Mutations at the interface of a minibinder and a DUF222 protein

The target was a bacterial DUF222 domain-containing protein.

Target sequence: MFDDELLSMAAYDLKVRQRLLDEGKLTGGYNPEMESVHRRNAARLREIVGEIGWPTISKVGPEASEAAWLIVQHSIGEPELMRASLAMMTAASDDVDPKHIAYLHDRICVFEGRPQRYGTQFDENLRMCPVEDRTEVNRLRRTVGLAEHSDDVILDVHDGSAADDGADRTEYEQWRKKAGWTK

Starting minibinder sequence: RREEKKKRIKKFLKSPDQLEELEYYFTFRFYISPSFYKVLYEALSEEFGSKNSSGDPIIASLLRRLR

The predicted pose of the binder on its target:
């Protein structure tokens, strides 16, 4: 059934990711083998969604619903899928984990170059990406069941200045534009 | 700086809820700068010593994945 399939798809993604990480192949940009797995999973998820709608907890169980969310979180080359998935999850908000909605919302914001809401996204130096309102982050996190961040983490929010890995950031910006996240 | 990055990571390591978010951060990132990768491994190792002294299964999993 679709629940077992979703679980297998997510498990395979993580297995490939771990192997590539062990081989040192996740340090030079978006790895093509990793991208191939992500795109294959995205294509299959679209088919599943076409048959049953978004895989909500009541339809597939909490574990497979989380697997669908992970697949979308990893579909970084597919902005339209991420945006559509957020809309579907939001429409079914009583039947999905609200933490998953918050994470996907913030991830889309960051990819699109907008401030995030829930402080779920961090840059390559583990500094919180820009937020809409630092004073509201912990309150908003509580509304979706996320634990509070310490004051030190919130005060260390990225101010938009360039990181010490500037060459990597240029490649990242070019990739975002090519993928359809910006401009 | 390298020490500031370690301090950030160590704050995440102090709480089970923060450990889960650190695991998500790692799982969802598809580019890991070589310098950050090394600092992350060093911070985990320094905070918990050898991995056989860590009692937290999330920490053990992260150490295995980052080796």
């Amino acid at each position: 059934m679709f629940d077992d399939e979703l679980l297998s798809m997510a498990a395979y993604d993580l297995k490939v990711r771990q192997r590539l990480l062990d081989e040192g192949k996740l340090t030079g940009g978006y790895n093509p083998e990793m991208e191939s797995v992500h795109r294959r999973n995205a294509a299959r998820l679209r088919e599943i969604v076409g048959e049953i709608g978004w895989p909500t907890i009541s339809k597939v169980g909490p574990e497979a619903s989380e697997a669908a969310w992970l697949i979308v979180q990893h579909s970084i080359g597919e902005p339209e899928l991420m945006r559509a998935s957020l809309a579907m999850m939001t429409a079914a908000s009583d039947d999905v984990d609200p933490k998953h909605i918050a994470y996907l919302h913030d991830r889309i914001c960051v990819f699109e170059g907008r401030p995030q809401r829930y402080g779920t996204q961090f840059d390559e130096n583990l500094r919180m990406c820009p937020v809409e309102d630092r004073t509201e982050v912990n309150r908003l996190r509580r509304t979706v069941g996320l634990a509070e961040h310490s004051d030190d983490v919130i005060l260390d929010v990225h101010d938009g200045s360039a990181a010490d890995d500037g060459a990597d950031r240029t490649e990242y910006e070019q990739w975002r534009k090519k993928a359809g996240w910006t401009k | 700086r390298r020490e500031e990055k370690k301090k950030r990571i160590k704050k995440f390591l102090k709480s089970p809820d923060q450990l889960e978010e650190l695991e998500y951060y790692f799982t969802f990132r598809f580019y890991i700068s070589p310098s950050f990768y090394k600092v992350l491994y060093e911070a985990l190792s320094e905070e918990f010593g050898s991995k056989n002294s860590s009692g937290d299964p999330i920490i053990a999993s992260l150490l295995r994945r980052l080796r």

All structures and binding effects described here were model predictions, and experiments might show something different.

The first variant changed binder Asp17 to Trp and Ile32 to Thr, and appeared highly detrimental to predicted binding. Asp17 had rested against target Ala147, while Ile32 had shared a backbone hydrogen bond with target Leu26. The variant could not be placed reliably on the target, and neither mutation could be singled out. The starting design remained the incumbent.

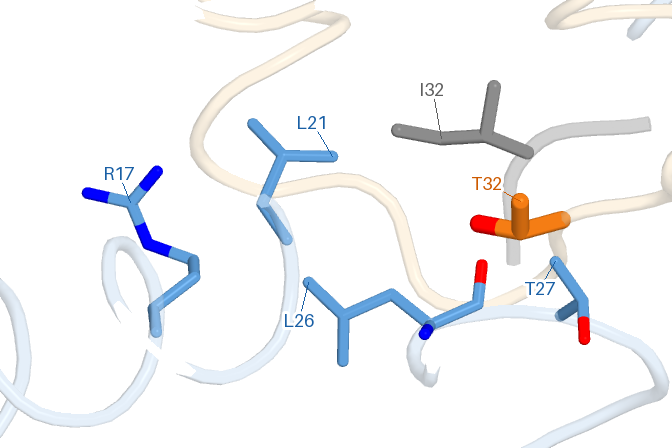
Binder Ile32 to Thr near target Arg17, Leu21, Leu26 and Thr27, with the old side chain gray, the new one orange and target residues blue. The close-ups each come from a single predicted structure, whose polar contacts are dashed; only those that persist from model to model count as bonds in the text.

Binder Glu21 to Asp with Phe36 to Gln fell far below the incumbent in the predictions. Glu21 had formed a salt bridge with target Arg141 and a hydrogen bond with target Tyr103, and Phe36 had covered target Leu126. No dependable complex emerged. The shorter acid may have failed to reach its partners, or the polar amide may have suited the leucine poorly.

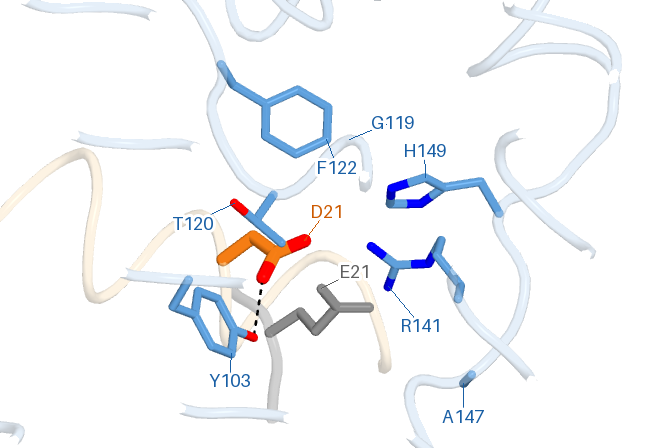
Binder Glu21 to Asp, with target Tyr103, Phe122 and Arg141.

Changing binder Phe30 to Tyr, Tyr31 to Ile and Ile32 to Met was expected to weaken binding greatly. This loop had met target His38, His74 and Ile76 through Phe30, target Thr27 and Gly28 through Tyr31, and target Leu26 through the backbone of Ile32. The altered loop's position was uncertain, leaving the cause unresolved.

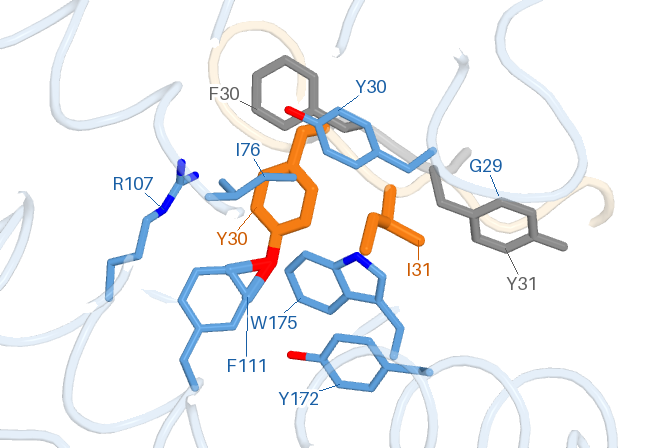
Binder Phe30 to Tyr and Tyr31 to Ile, with target Gly29, Tyr30 and Ile76.

With binder Tyr24 to Val, Phe26 to Tyr and Arg29 to Asp, modelled binding appeared sharply diminished. Tyr24 had lain against target Trp69 and Tyr103, Phe26 against target Leu21, and Arg29 against target Glu124. No trustworthy structure resulted, but lost aromatic packing and an acid placed beside the target's glutamate were both plausible costs.

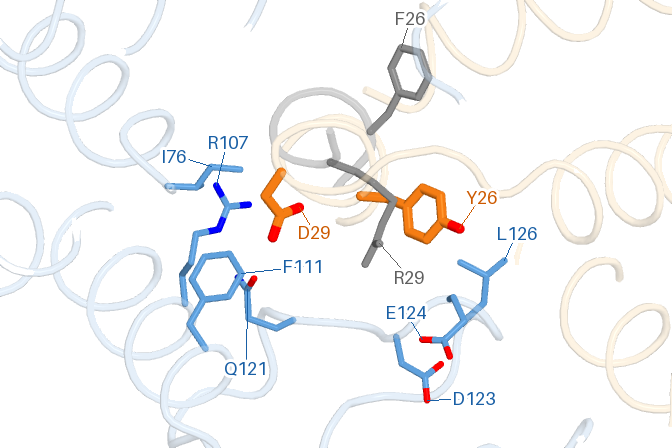
Binder Arg29 to Asp and Phe26 to Tyr, with target Arg107, Asp123 and Glu124.

Binder Phe36 to Tyr alone appeared very harmful to predicted binding and left the binding mode undefined. The mutation added only a hydroxyl to the ring that had touched target Leu126, suggesting that this site could not accommodate a longer, polar tip on a rigid side chain.

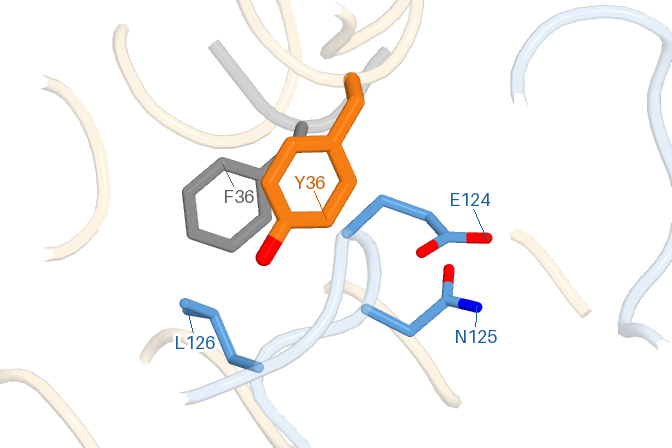
Binder Phe36 to Tyr, with target Glu124, Asn125 and Leu126.

Binder Phe28 to Asp roughly matched the incumbent in the predictions and was not retained. The ring had nestled against target Trp69, Gln73 and His74. The aspartate instead hydrogen-bonded to that glutamine and histidine and leaned on target Arg107, keeping its backbone bond to the arginine. Binder Tyr24 gained a hydrogen bond to target Glu66, and binder Phe30 reached target Arg17. The new contacts apparently offset the lost aromatic packing.

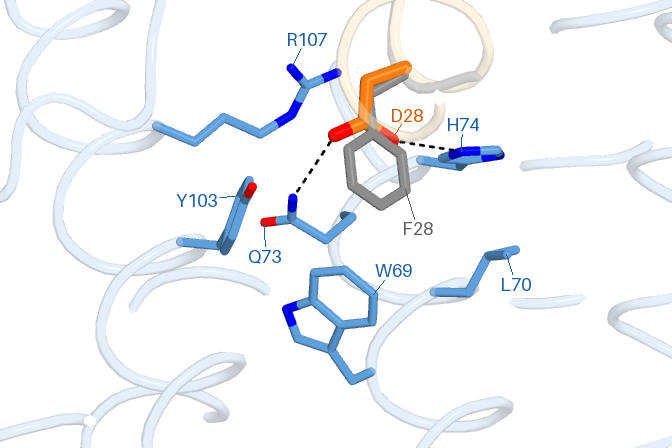
Binder Phe28 to Asp, with target Trp69, Gln73, His74 and Arg107.

Binder Phe28 to Lys was expected to weaken binding severely, and it yielded no credible arrangement of the two chains. Like aspartate, lysine gave up the ring's packing, but it brought a positive charge near target Arg107 and probably offered repulsion where the acid had offered compensation.

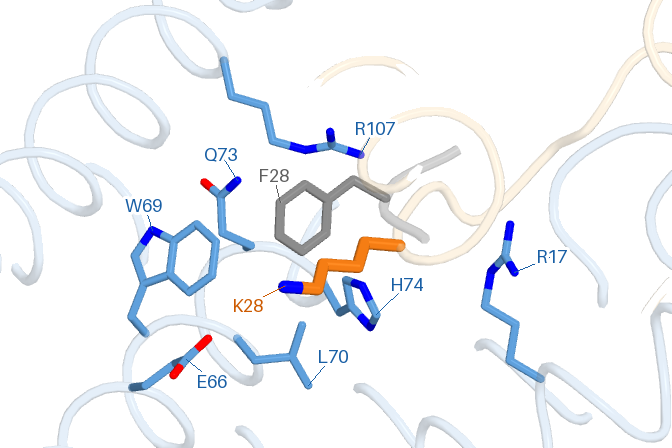
Binder Phe28 to Lys, with target Trp69, Gln73, His74 and Arg107.

In the presence of binder Asp17 to Phe and Tyr37 to Phe, computed binding appeared much reduced. Asp17 had adjoined target Ala147, and Tyr37 target Leu21. Without a reliable complex, these contacts did not explain the loss. Both variants with an aromatic residue at binder position 17 had fared badly, but each carried another mutation.

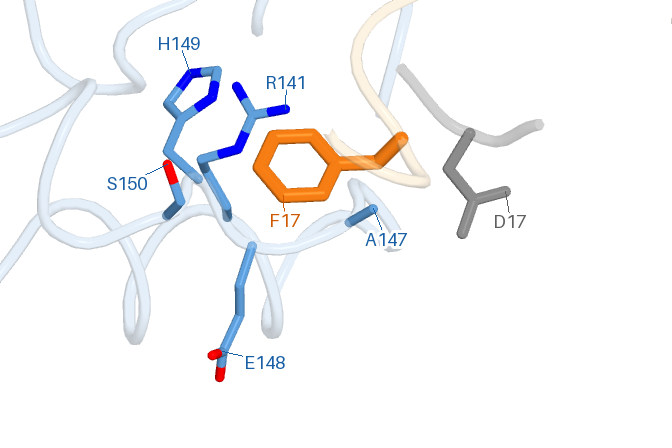
Binder Asp17 to Phe, with target Arg141, Ala147, Glu148 and His149.

Binder Phe12 to Val with Leu22 to Tyr underperformed the incumbent by a wide predicted margin. Phe12 had contacted target Phe122 and Leu126, and Leu22 had shared that leucine. Shrinking one side chain while enlarging the other may have spoiled this hydrophobic cluster, although the new geometry was too uncertain to tell.

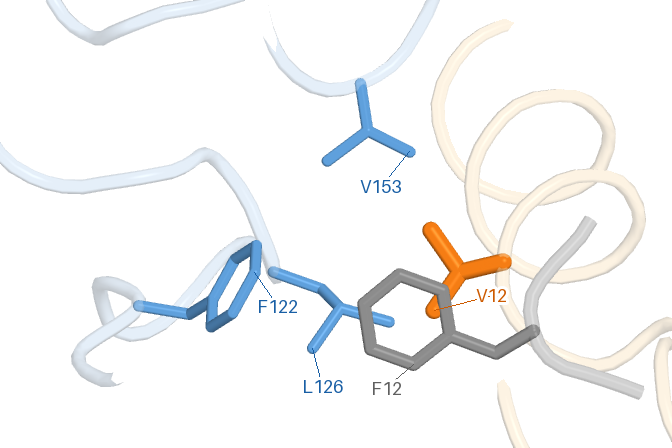
Binder Phe12 to Val, superimposed on the earlier design's pose, with target Phe122, Leu126 and Val153.

Binder Phe36 to Met appeared beneficial to predicted binding, and this variant replaced the starting design as the incumbent. Where the ring had met target Leu126, methionine lay against target Asn125. Binder Tyr25 gained packing with target Asp123 and a hydrogen bond to the backbone of target Glu124, and binder Lys5 paired with target Asp165. Binder Gln18, Leu22 and Phe26 lost contacts with target Glu148, Leu126 and Leu21, respectively. A flexible, nonpolar side chain seemed to fit here better than either aromatic ring.

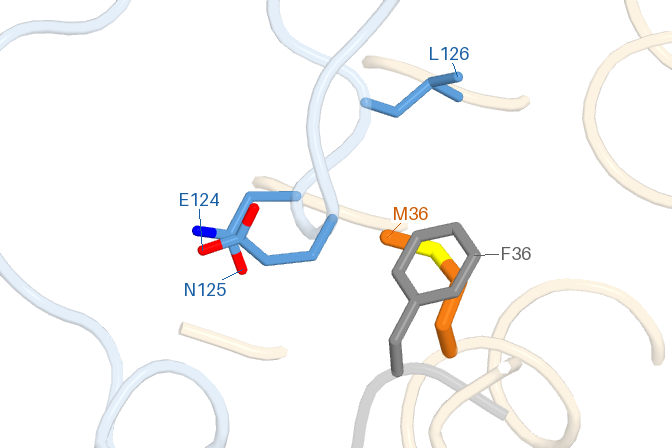
Binder Phe36 to Met, with target Glu124, Asn125 and Leu126.

Binder Thr27 to Ile with Arg65 to Lys was expected to improve binding, and both mutations were carried forward. Ile27 preserved the backbone hydrogen bonds to target Arg17 and His74, which evidently did not need threonine's hydroxyl. Arg65 had no persistent contact in the incumbent, whereas Lys65 lay against target Gln18 and bonded to it through its own backbone. Binder Tyr25 and Ser33 gave up packing with target Asp123 and a hydrogen bond to target Asp165, respectively. The gain could not be assigned to either mutation alone.

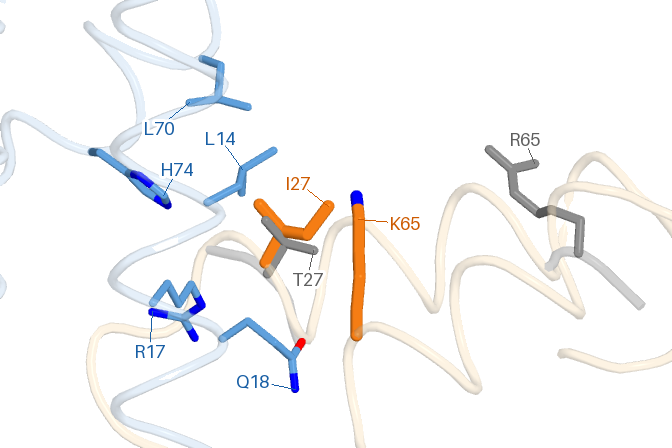
Binder Thr27 to Ile and Arg65 to Lys, with target Leu14, Arg17, Gln18 and His74.

With binder Ile9 to Val, Gln18 to Leu and Tyr37 to Arg, modelled binding appeared enhanced, and the variant became the incumbent. Val9 kept the contact with target Leu126. Leu18 settled against target Ala147 and His149, where the glutamine had held no lasting contact. Tyr37 had only grazed target Gln18, but Arg37 lay along target Leu21 and hydrogen-bonded to its backbone. Binder Lys5 and Phe26 regained target Asn125 and Leu21, while binder Lys11 lost packing with target Asp152 and binder Tyr25 lost its bond to target Glu124. Leucine's nonpolar surface and arginine's long reach may both have helped.

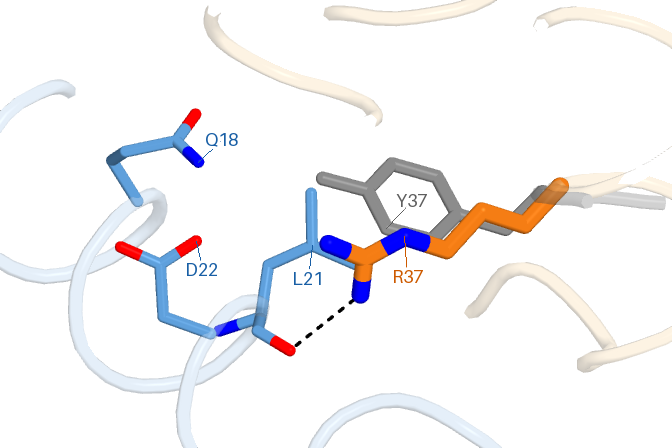
Binder Tyr37 to Arg, with target Gln18, Leu21 and Asp22.

Binder Tyr25 to Trp, Phe30 to Pro and Gly55 to Lys together appeared inconsequential for predicted binding and were not kept. Trp25 retained the tyrosine's contacts, adding a hydrogen bond to the backbone of target Phe122 and packing with target Glu124. Pro30 still touched target Ile76 but no longer reached target Gly29 or Tyr30, and position 55 stayed out of the interface. These gains and losses, with shifts elsewhere, may have cancelled.

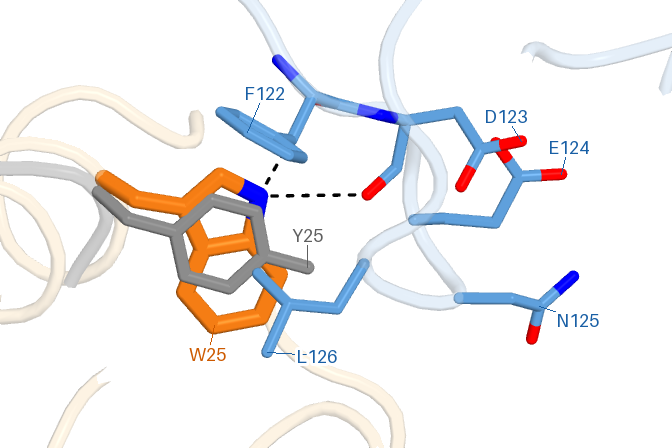
Binder Tyr25 to Trp, with target Phe122, Asp123, Glu124 and Leu126.

Binder Tyr24 to Gln stood far below the incumbent in the predictions, with no well-defined complex. The tyrosine had set its ring against target Trp69 and Tyr103 while hydrogen-bonding to target Glu66. Glutamine could offer hydrogen bonds but presumably lacked the reach and broad, flat face for this double role.

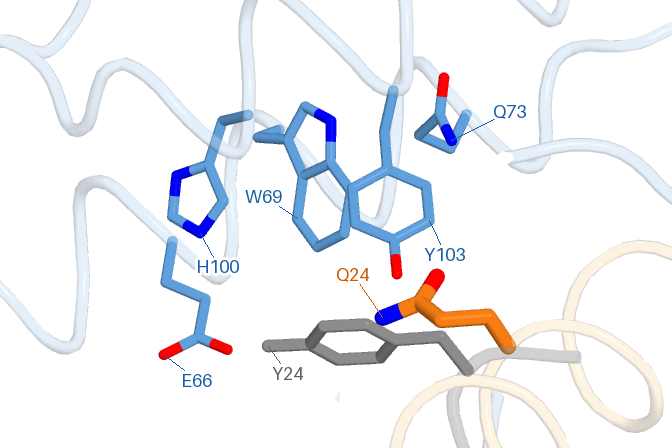
Binder Tyr24 to Gln, with target Glu66, Trp69 and Tyr103.

Changing binder Glu21 to Thr, Tyr31 to Thr and Pro34 to Leu was expected to weaken binding greatly. Glu21 had engaged target Tyr103 and Arg141, while Tyr31 and Pro34 had both touched target Thr27. The variant's placement was unreliable. Threonine could not supply the salt bridge, but the other mutations may have mattered as much.

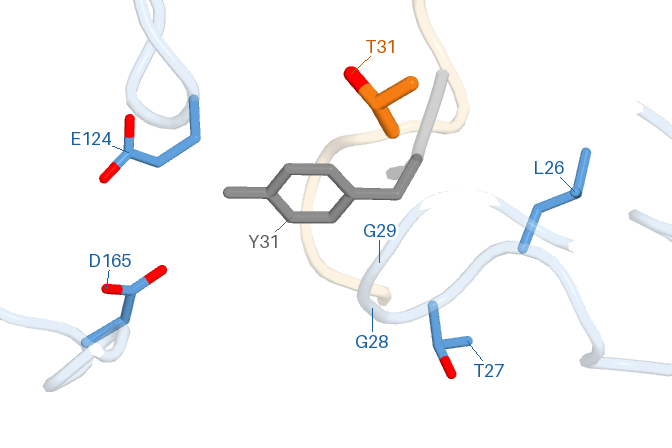
Binder Tyr31 to Thr, superimposed on the earlier design's pose, with target Leu26, Thr27 and Gly28.

When binder Phe28 to Asp was introduced into the current incumbent, computed binding appeared greatly diminished. The ring had contacted target Trp69, Leu70, Gln73 and His74. The aspartate formed a salt bridge with target Arg107, without its earlier hydrogen bonds to target Gln73 and His74, and binder Lys5, Lys11 and Phe12 each lost some packing. The earlier tolerance of this mutation thus seemed to depend on the surrounding sequence.

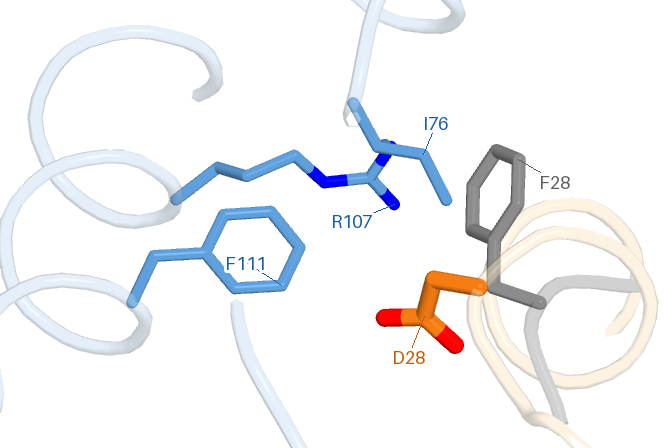
Binder Phe28 to Asp, with the old binder superimposed on the new pose near target Ile76, Arg107 and Phe111.

The best design carried Ile9 to Val, Gln18 to Leu, Thr27 to Ile, Phe36 to Met, Tyr37 to Arg and Arg65 to Lys. It was predicted to bind far better than the starting design, through a confidently modelled interface.

Final sequence: RREEKKKRVKKFLKSPDLLEELEYYFIFRFYISPSMRKVLYEALSEEFGSKNSSGDPIIASLLRKLR

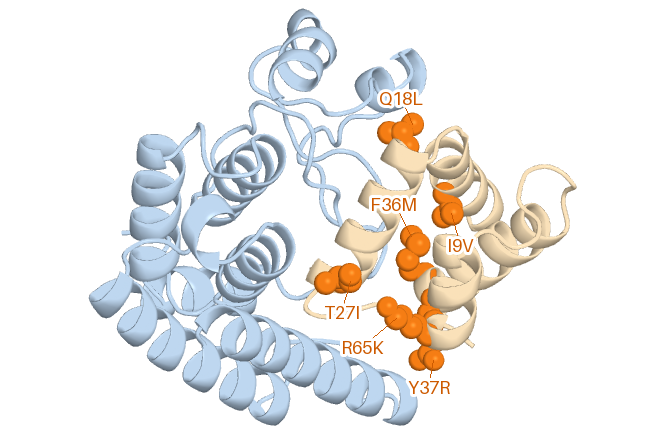
The whole final complex, with the target pale blue, the binder pale orange and side chains that differ from the start as orange spheres.

The predictions favored an aromatic center on the binder's second helix, most clearly Tyr24 against target Trp69 and Tyr103, and Phe28 against target Trp69, Leu70, Gln73 and His74. Binder Val9, Phe12, Leu22 and Tyr25 supplied hydrophobic cover for target Leu126, binder Glu21 supplied a long acid for target Arg141, and the binder's backbone bonded to target Arg17, Leu26, His74 and Arg107. Around this center, the predictions preferred flexible methionine at binder position 36 and, as parts of combined changes, aliphatic residues at 18 and 27, arginine at 37 and lysine at 65. They disfavored glutamine at 24, lysine at 28 and tyrosine at 36, while aspartate at 28 was at best neutral. On the weaker evidence of combined mutations, they also argued against aromatic residues at 17 and smaller side chains at 12, 21 and 31.